A nanobody against biotin carboxyl carrier protein

The binder covers a stretch of strand on the target, where methionine, leucine and isoleucine mix with acidic glutamates, along with nearby loops that offer a phenylalanine and another methionine. The target is the biotin carboxyl carrier protein of acetyl-CoA carboxylase from the Bacteroidota/Chlorobiota group, and the binder is a 122-residue nanobody. Every structure and effect on binding here is a computed estimate, and none has been measured.

Target sequence: MEEKAKKPRFKSITVDETTYKTYTTKKFDERKPWEPDNPFKMVTFIPGTILKIFVKEGQEVKKGDTLLILEAMKMENEILAEINAKVKKIHAKVGDKIPKDYLFIEFE

Starting nanobody: EVQLVESGGGLVQPGGSLTLSCAASGFTGIPNAMAWYRQAPGKKRELVAGIIRDVLKRYMDSVKGRFTISRDNAKNSVYLQMNSLRAEDTAVYYCAAVEYLDTLEEEDMDYWGQGTLVTVSS

Co-folded model of the target and the binder:
């Protein structure tokens, strides 16, 4: 096996937890009710390279605005604002190679 | 039970536009990721566009600038706006979803729709 991935993963999973699998090993109880990650701190879901950044520190953004382009797996990914907020800090520059779970933008 | 139902396919001329819709039902909540794939006759199925948690959108190179994926979480639906259509966009378009993982890999898709045909022809 492998590999694979299989069912298991994250299961979470067992029993009712099968309805709440997103990140491995998380206790099911902590997802009821569902709460998002801190939307004022954006972290990457996947590793990649920053190709473009469309915002500057101090800039107001609206939910859905494109913040930057991340190249991952040979494809470009648009990263969008989750909330209406002001950019507090940008921890990345064009050309940077960013790991998974890296905090690249903070909002206020 | 989970169902994904595509609609909006049809015949369109090159340069035209079309909006595909995918209505999702049977999920306990909002799927972590949703995507549009397409398959032309004799070709492998390929990712056209995907969205993860409304914060990451991915497009294949040939559709960037022409196609836009969006999701309406209140209706549990995903859309593909296709502009400037070309003959090579002719394919059956499939909606796919991943319930609990943040991935757009084909092998990780938990559910697939039946597809809707898009034909771009003069």
């Amino acid at each position: 096996m492998e590999e694979k991935a299989k069912k298991p993963r994250f299961k979470s999973i067992t029993v009712d937890e099968t309805t709440y699998k997103t990140y491995t090993t998380k206790k099911f109880d902590e997802r009821k009710p569902w709460e998002p990650d801190n939307p004022f701190k954006m972290v990457t879901f996947i590793p990649g390279t920053i190709l473009k950044i469309f915002v500057k520190e101090g800039q107001e953004v609206k939910k859905g605005d494109t913040l930057l382009i991340l190249e991952a797996m040979k494809m470009e990914n648009e990263i969008l604002a989750e909330i209406n907020a002001k950019v507090k800090k940008i921890h990345a520059k064009v050309g940077d190679k960013i790991p998974k779970d890296y905090l690249f933008i903070e909002f206020e | 039970e989970v169902q994904l139902v595509e609609s909006g396919g049809g015949l369109v001329q090159p340069g035209g536009s079309l909006t595909l819709s995918c209505a999702a039902s049977g999920f306990t909540g909002i799927p972590n990721a949703m995507a549009w794939y397409r398959q032309a006759p004799g070709k492998k199925r390929e990712l056209v566009a995907g969205i993860i948690r409304d914060v990451l959108k991915r497009y294949m190179d040939s559709v960037k600038g022409r196609f836009t994926i969006s999701r309406d979480n209140a209706k549990n639906s995903v859309y593909l706006q296709m502009n400037s259509l070309r003959a090579e966009d002719t394919a059956v378009y499939y909606c796919a979803a991943v319930e609990y993982l943040d991935t757009l890999e084909e092998e990780d898709m938990d559910y697939w729709g039946q597809g809707t045909l898009v034909t771009v022809s003069s």

Numbering runs sequentially along each chain, without an antibody scheme. At the start, the nanobody's second binding loop, CDR2, lies along the strand, its Val55 and Lys57 making backbone hydrogen bonds with target Leu80 and Glu78. CDR3 reaches target Phe45 and Met73. Each mutant is made from, and compared with, the best nanobody so far, called the reference.

Binder Lys57 pairs with the backbone of target Glu78 and rests against Leu80. Would K57R help or hurt the interaction?

Result: Neither, really, in the prediction, so the reference stays. Arginine keeps those contacts and adds a salt bridge to Glu78, but the pose shifts and no net benefit appears.

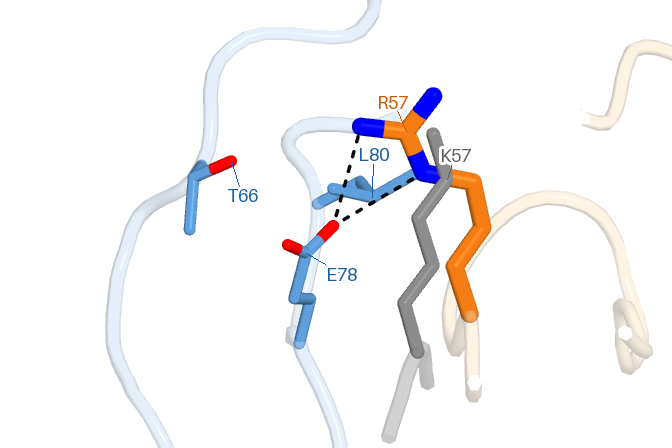
K57R beside target Thr66, Glu78 and Leu80, with the old side chain gray, the new one orange and target residues blue. Dashes in these pictures mark polar contacts in a single prediction; the description keeps to bonds found in a majority of the models.

Binder Tyr59 lies against target Glu78, and binder Asp102 against target Phe45. What do Y59S and D102F together do to binding?

Result: They impair predicted binding and are dropped. In a shifted pose, the phenylalanine meets target Trp34 and Phe45, while the serine only grazes target Met75 and Glu76. The added aromatic contact apparently cannot offset the cost, which could come from either substitution.

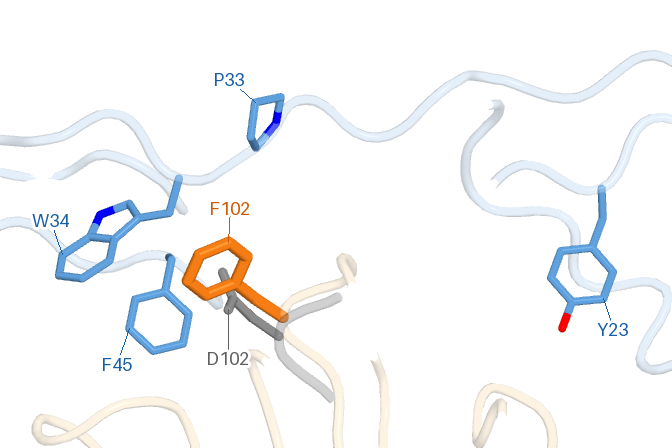
D102F with target Tyr23, Pro33, Trp34 and Phe45.

Binder Leu56 in CDR2 nestles among target Phe45, Ile46, Asn77 and Ile79. Is L56N an upgrade over the reference?

Result: No, it is a large predicted downgrade, with no reliable placement on the target. Asparagine is close to leucine in size, but its polar amide probably suits this mostly hydrophobic patch poorly.

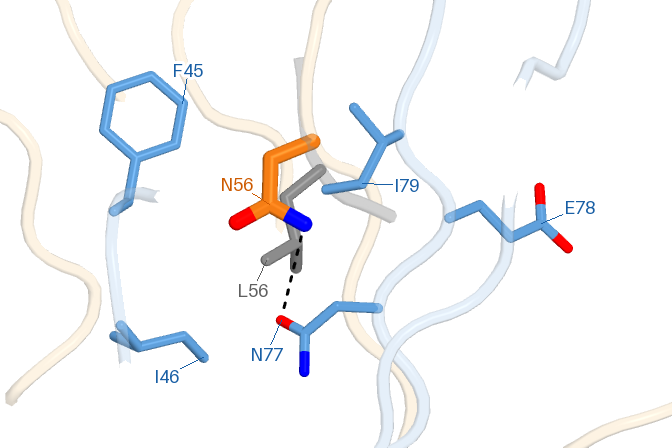
L56N among target Phe45, Ile46, Asn77 and Ile79.

Binder Arg53, also in CDR2, has no consistent contact with the target. Does R53G help or harm binding?

Result: It greatly harms modelled binding, leaving the pose uncertain. The contacts do not explain this, though glycine may make the loop too flexible.

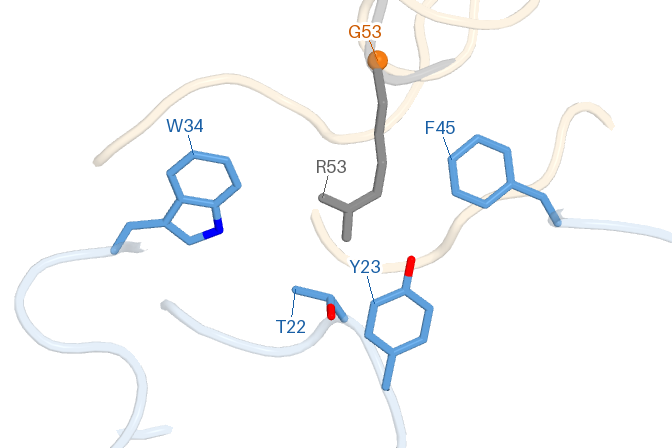
R53G laid onto the reference pose, near target Tyr23, Trp34 and Phe45.

In CDR2, Ile52 touches target Phe45, while Arg58 touches target Met75 and hydrogen-bonds to Asn77. What do I52L and R58Y do to the strength of the complex?

Result: They are predicted to strengthen it greatly, and this mutant becomes the reference. Leucine stays on Phe45 and tyrosine on Met75. As the pose shifts, binder Leu104 gains target Met73 and Met75, while the Asn77 hydrogen bond and a salt bridge from binder Lys64 to target Glu76 disappear. Better hydrophobic packing plausibly outweighs these polar losses, though neither substitution can be credited alone.

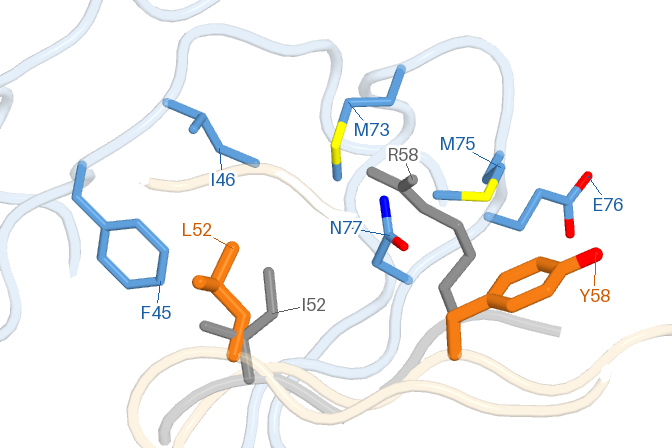
I52L and R58Y with target Phe45, Met73, Met75 and Asn77.

Binder Tyr100 in CDR3 has no steady partner on the target. Would Y100W help or hurt?

Result: Neither, by the computed comparison, and it is not kept. Tryptophan merely brushes target Arg9, so its larger ring probably buries little extra surface.

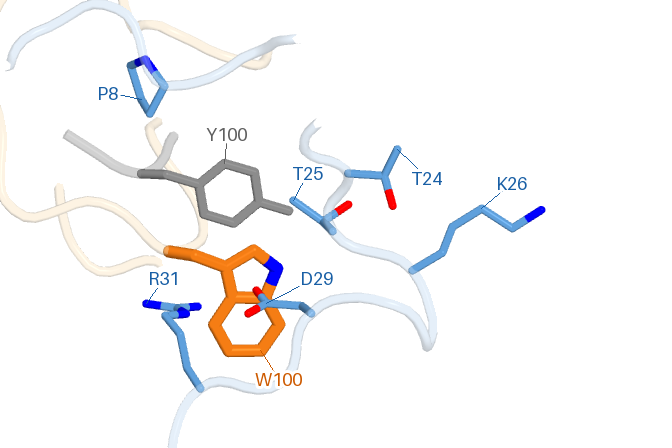
Y100W near target Thr24, Lys26, Asp29 and Arg31.

Binder Tyr100 lacks a regular contact, whereas Asp102 sits against target Phe45. Is Y100T with D102Y an upgrade?

Result: No, the prediction is a steep downgrade with no dependable pose. Replacing the small, charged contact residue with a bulky ring is a plausible cause, but this pair alone cannot show that.

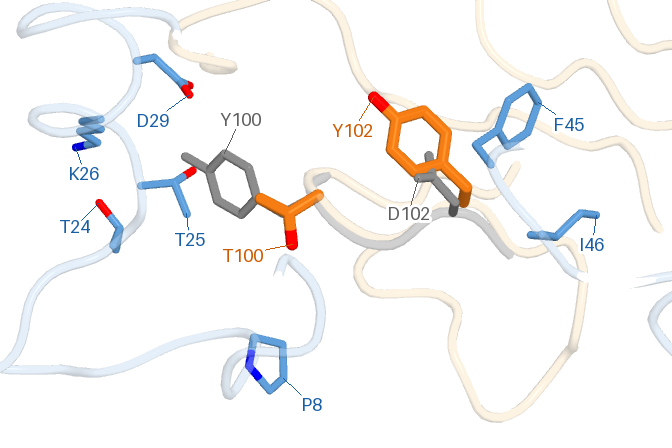
Y100T and D102Y laid onto the reference pose, with target Thr25, Lys26, Phe45 and Ile46.

Binder Thr28 in CDR1 makes no lasting contact, unlike Asp102 on target Phe45. How do T28I and D102I affect binding?

Result: They severely impair expected binding, and no clear arrangement emerges. Isoleucine might seem a natural neighbor for Phe45, but aspartate may support the shape of CDR3. An effect of T28I cannot be excluded.

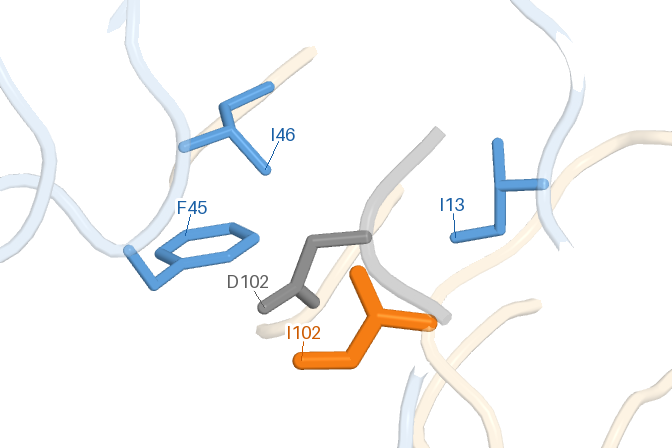
D102I beside target Ile13, Phe45 and Ile46.

Binder Tyr59 in CDR2 leans on target Glu78. Does Y59K improve on the reference?

Result: No, it is a sideways move in the model and is not kept. The pose shifts, and lysine finds no stable partner despite the nearby negative charge. The tyrosine contact appears dispensable.

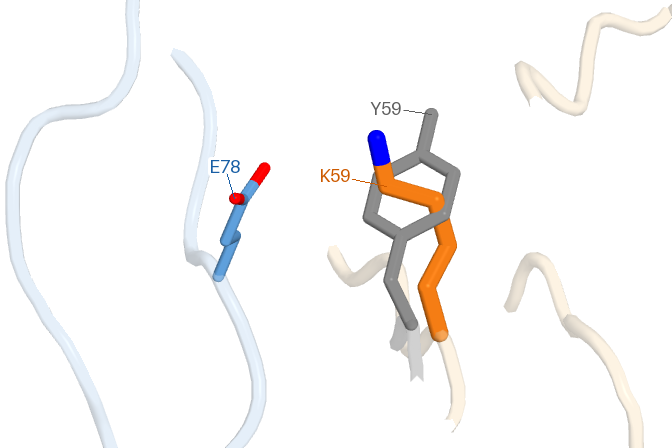
Y59K beside target Glu78.

In CDR3, Asp102 meets target Phe45 and Tyr111 has no regular target contact. Do D102G and Y111F help or harm?

Result: They harm predicted binding badly, and the binder cannot be placed with confidence. Glycine removes a contacting side chain and may loosen the loop, making it the likelier cause, although the lost tyrosine hydroxyl could also matter.

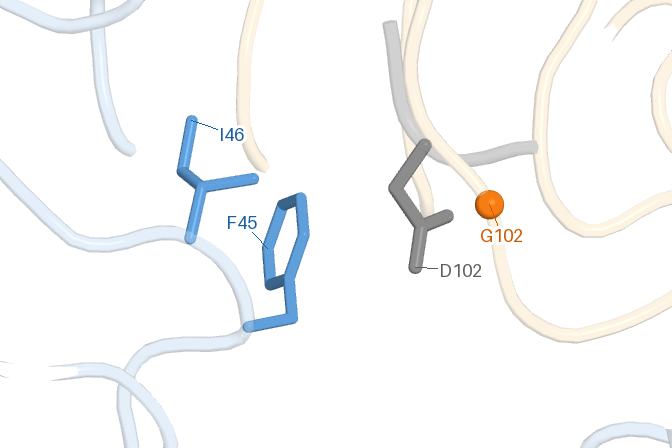
D102G beside target Phe45 and Ile46.

Binder Tyr58 covers target Met75, and Leu104 in CDR3 touches target Met73 and Met75. What do Y58R and L104F do to the strength of the complex?

Result: They weaken the modelled complex sharply. Arginine touches Met75 and regains its hydrogen bond to target Asn77, and binder Lys64 again pairs with target Glu76, but the phenylalanine finds no steady contact. In the shifted pose, binder Leu56 and Asp102 lose target Phe45, and binder Tyr59 loses target Glu78. The recovered polar bonds seem a poor trade for this packing.

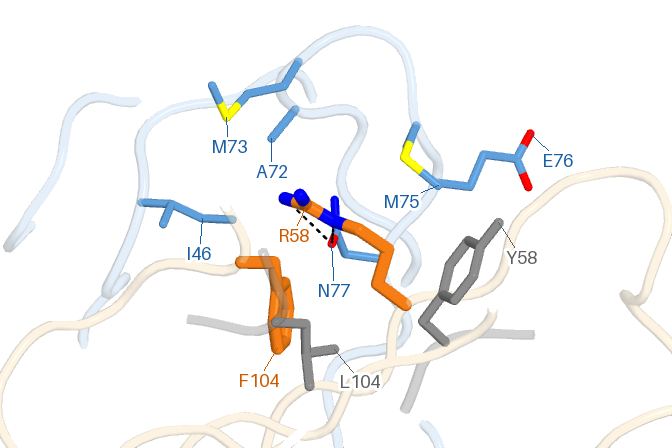
Y58R and L104F with target Met73, Met75, Glu76 and Asn77.

Binder Thr28 has no consistent partner, and Asp102 rests on target Phe45. Would T28S with D102P help or hurt?

Result: The pair is predicted to hurt a great deal, leaving no trustworthy pose. Proline restricts the backbone and may distort CDR3, which would fit a structural role for aspartate.

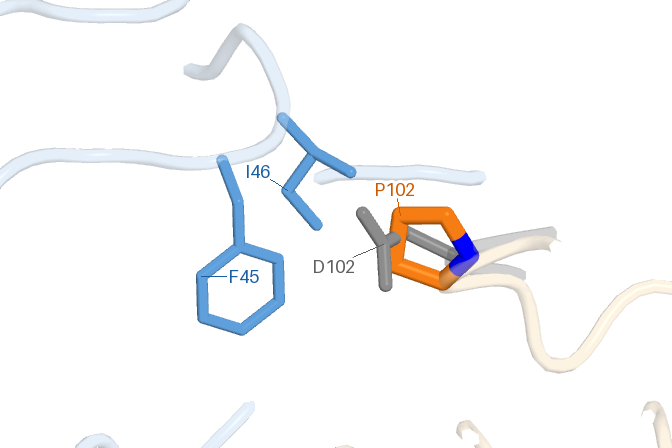
D102P laid onto the reference pose, beside target Phe45 and Ile46.

Binder Tyr58 lies on target Met75, while Tyr100 holds no steady contact. What do Y58M and Y100E do to binding?

Result: They strongly impair computed binding, and the pose becomes unreliable. Flexible methionine may be a poor replacement for a flat ring against Met75, or the new negative charge may disturb CDR3.

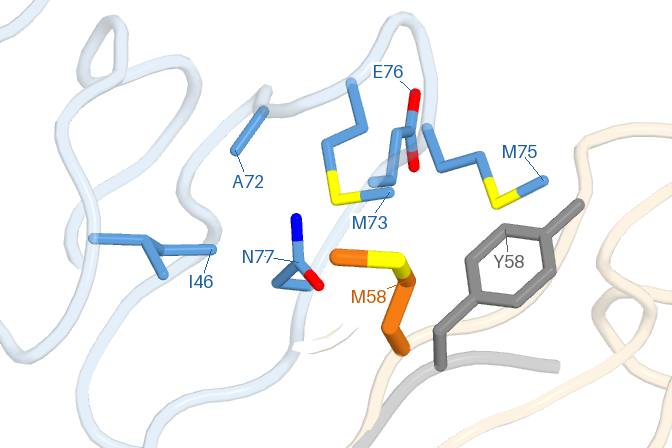
Y58M with target Met73, Met75 and Asn77.

Is Y100N, replacing that same largely unengaged CDR3 tyrosine, an upgrade?

Result: No, it is a predicted sideways move, and the reference stands. Asparagine also lacks a steady contact, and binder Glu105 slips off target Met73 as the pose moves. The ring at position 100 seems unnecessary.

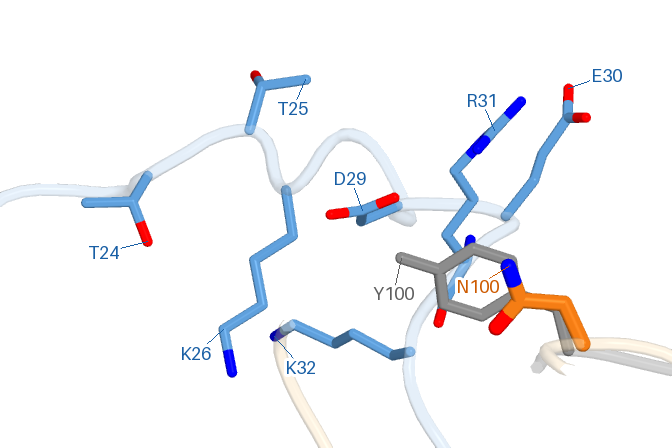
Y100N near target Lys26, Asp29, Glu30 and Arg31.

Binder Leu104 spans target Met73 and Met75, while Tyr100 has no fixed partner. Does Y100N with L104F help or harm?

Result: It harms predicted binding severely. The pose shifts, asparagine skims target Pro33, and binder Glu105 again loses Met73. Since Y100N alone changes little, L104F is implicated, even though phenylalanine still touches both methionines. Leucine's smaller, branched shape probably fits them better.

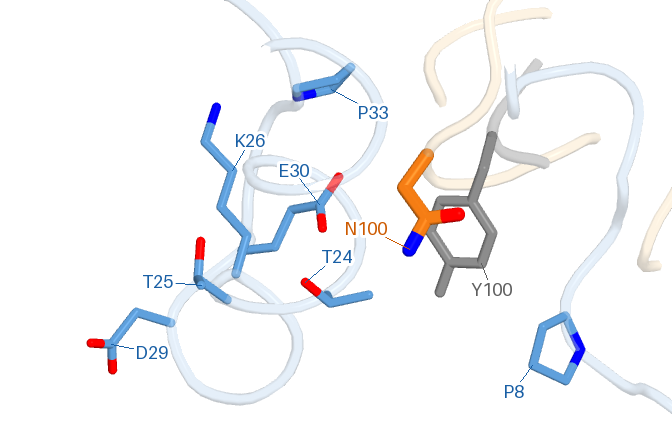
Y100N near target Lys26, Asp29, Glu30 and Pro33.

Binder Lys57 still bonds to the backbone of target Glu78 and touches Leu80. With Leu52 and Tyr58 now in the binder, what does K57R do to the complex?

Result: It strengthens the predicted complex and becomes the reference. Arginine keeps both contacts, lies along Glu78 and forms a salt bridge with it. The pose shifts, and binder Leu56 trades target Phe45 for Met73. The same substitution makes no notable difference in the starting design, so its value seems to depend on how its neighbors seat the loop.

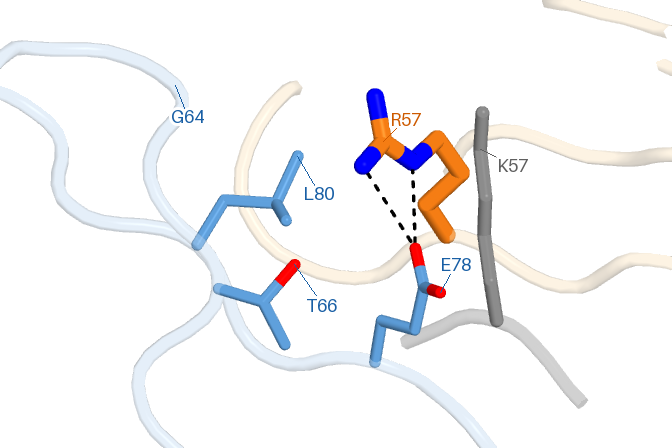
K57R with target Gly64, Thr66, Glu78 and Leu80.

In this reference, binder Tyr100 touches target Arg31 and Lys32, while binder Thr28 remains unengaged. Would T28S with Y100T help or hurt?

Result: Neither, really, according to the model, and the pair is not kept. The pose moves and neither new residue holds a contact, so the tyrosine's contacts seem to matter little. This tolerance also points to D102Y and D102P as the likely causes of their pairs' losses.

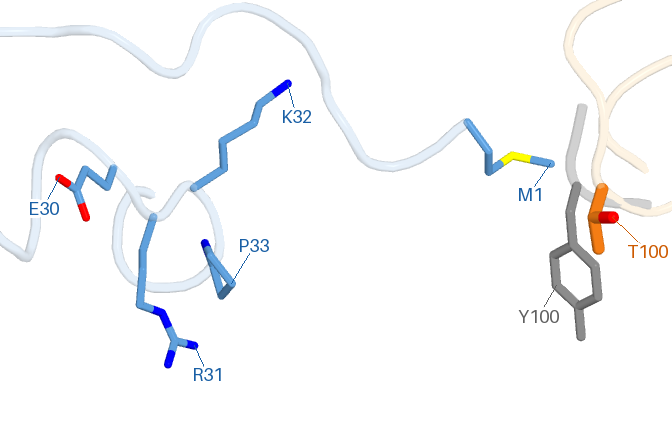
Y100T near target Glu30, Arg31, Lys32 and Pro33.

Binder Leu52 presses on target Phe45, and Asp108 in CDR3 has no lasting target contact. How do L52G and D108L affect binding?

Result: They greatly impair predicted binding, with no settled pose. Glycine probably strips hydrophobic cover from Phe45 and loosens CDR2, though D108L may contribute.

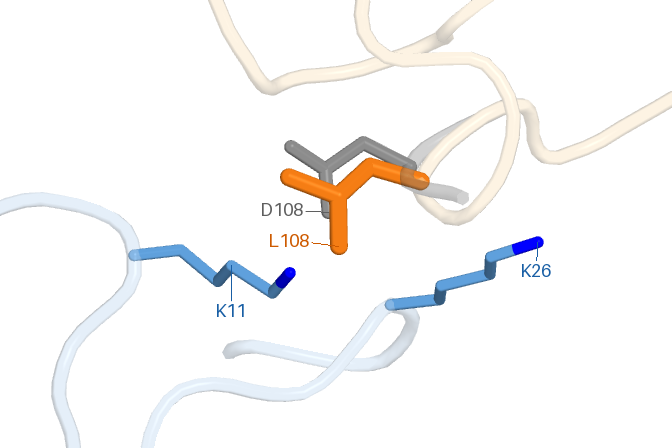
D108L laid onto the reference pose, near target Lys11 and Lys26.

Binder Tyr100 contacts target Arg31 and Lys32, while its CDR3 neighbor Leu101 has no steady partner. Is Y100T with L101R an upgrade?

Result: Yes, it is a predicted upgrade, and both substitutions are kept. Neither new residue touches the target consistently, so contacts do not explain the gain. The little change seen with T28S and Y100T suggests a role for the arginine, perhaps through loop shape or charge, but L101R is never tested alone.

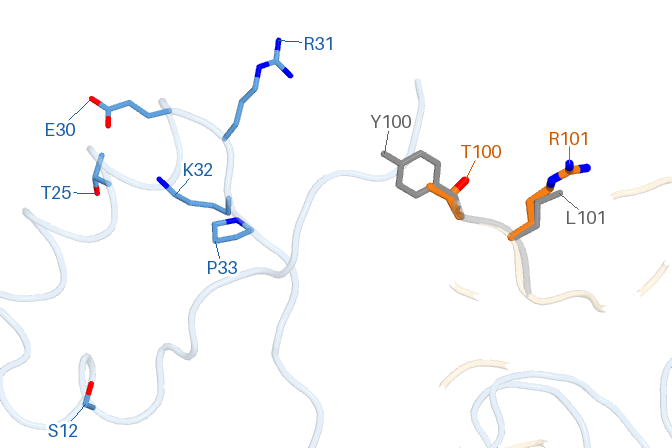
Y100T and L101R near target Glu30, Arg31, Lys32 and Pro33.

That mutant is the best design overall. It carries I52L, K57R, R58Y, Y100T and L101R, has a confidently modelled interface, and is predicted to bind far better than the start.

Final nanobody: EVQLVESGGGLVQPGGSLTLSCAASGFTGIPNAMAWYRQAPGKKRELVAGILRDVLRYYMDSVKGRFTISRDNAKNSVYLQMNSLRAEDTAVYYCAAVETRDTLEEEDMDYWGQGTLVTVSS

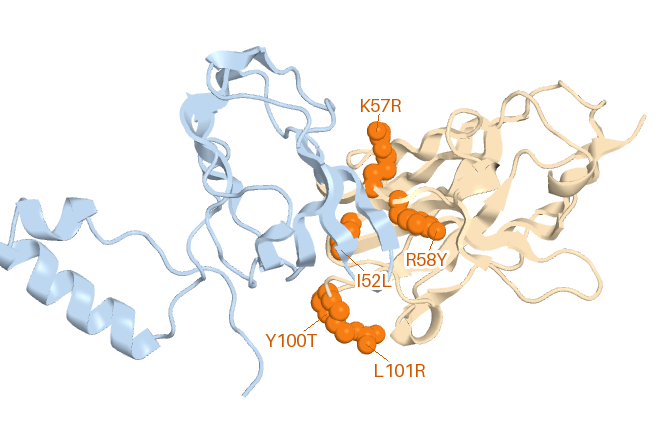
The final complex, with the target pale blue, the binder pale orange and side chains that differ from the start as orange spheres.

The predictions favor a binder whose CDR2 pairs backbone to backbone with target Glu78 and Leu80 and surrounds that pairing with hydrophobic side chains. Binder Leu52 and Val55 cover target Phe45, and binder Leu56 sits against target Met73, Asn77 and Ile79. The target's Met75 takes binder Leu47, Tyr58 and Leu104, the last also reaching Met73. With this packing in place, arginine is preferred at binder position 57, where it forms a salt bridge to target Glu78.

The predictions also favor keeping binder Arg53 and Asp102, both of which touch target Phe45 in the final design. Every mutant that replaces Asp102 fares worse, although each carries a second substitution. Binder position 100 tolerates several side chains, position 59 accepts lysine, and Thr100 with Arg101 helps without steady contact. The changes to avoid are asparagine at 56, phenylalanine at 104, glycine at 53 and, on the less direct evidence of paired substitutions, glycine at 52 or loss of the tyrosine at 58.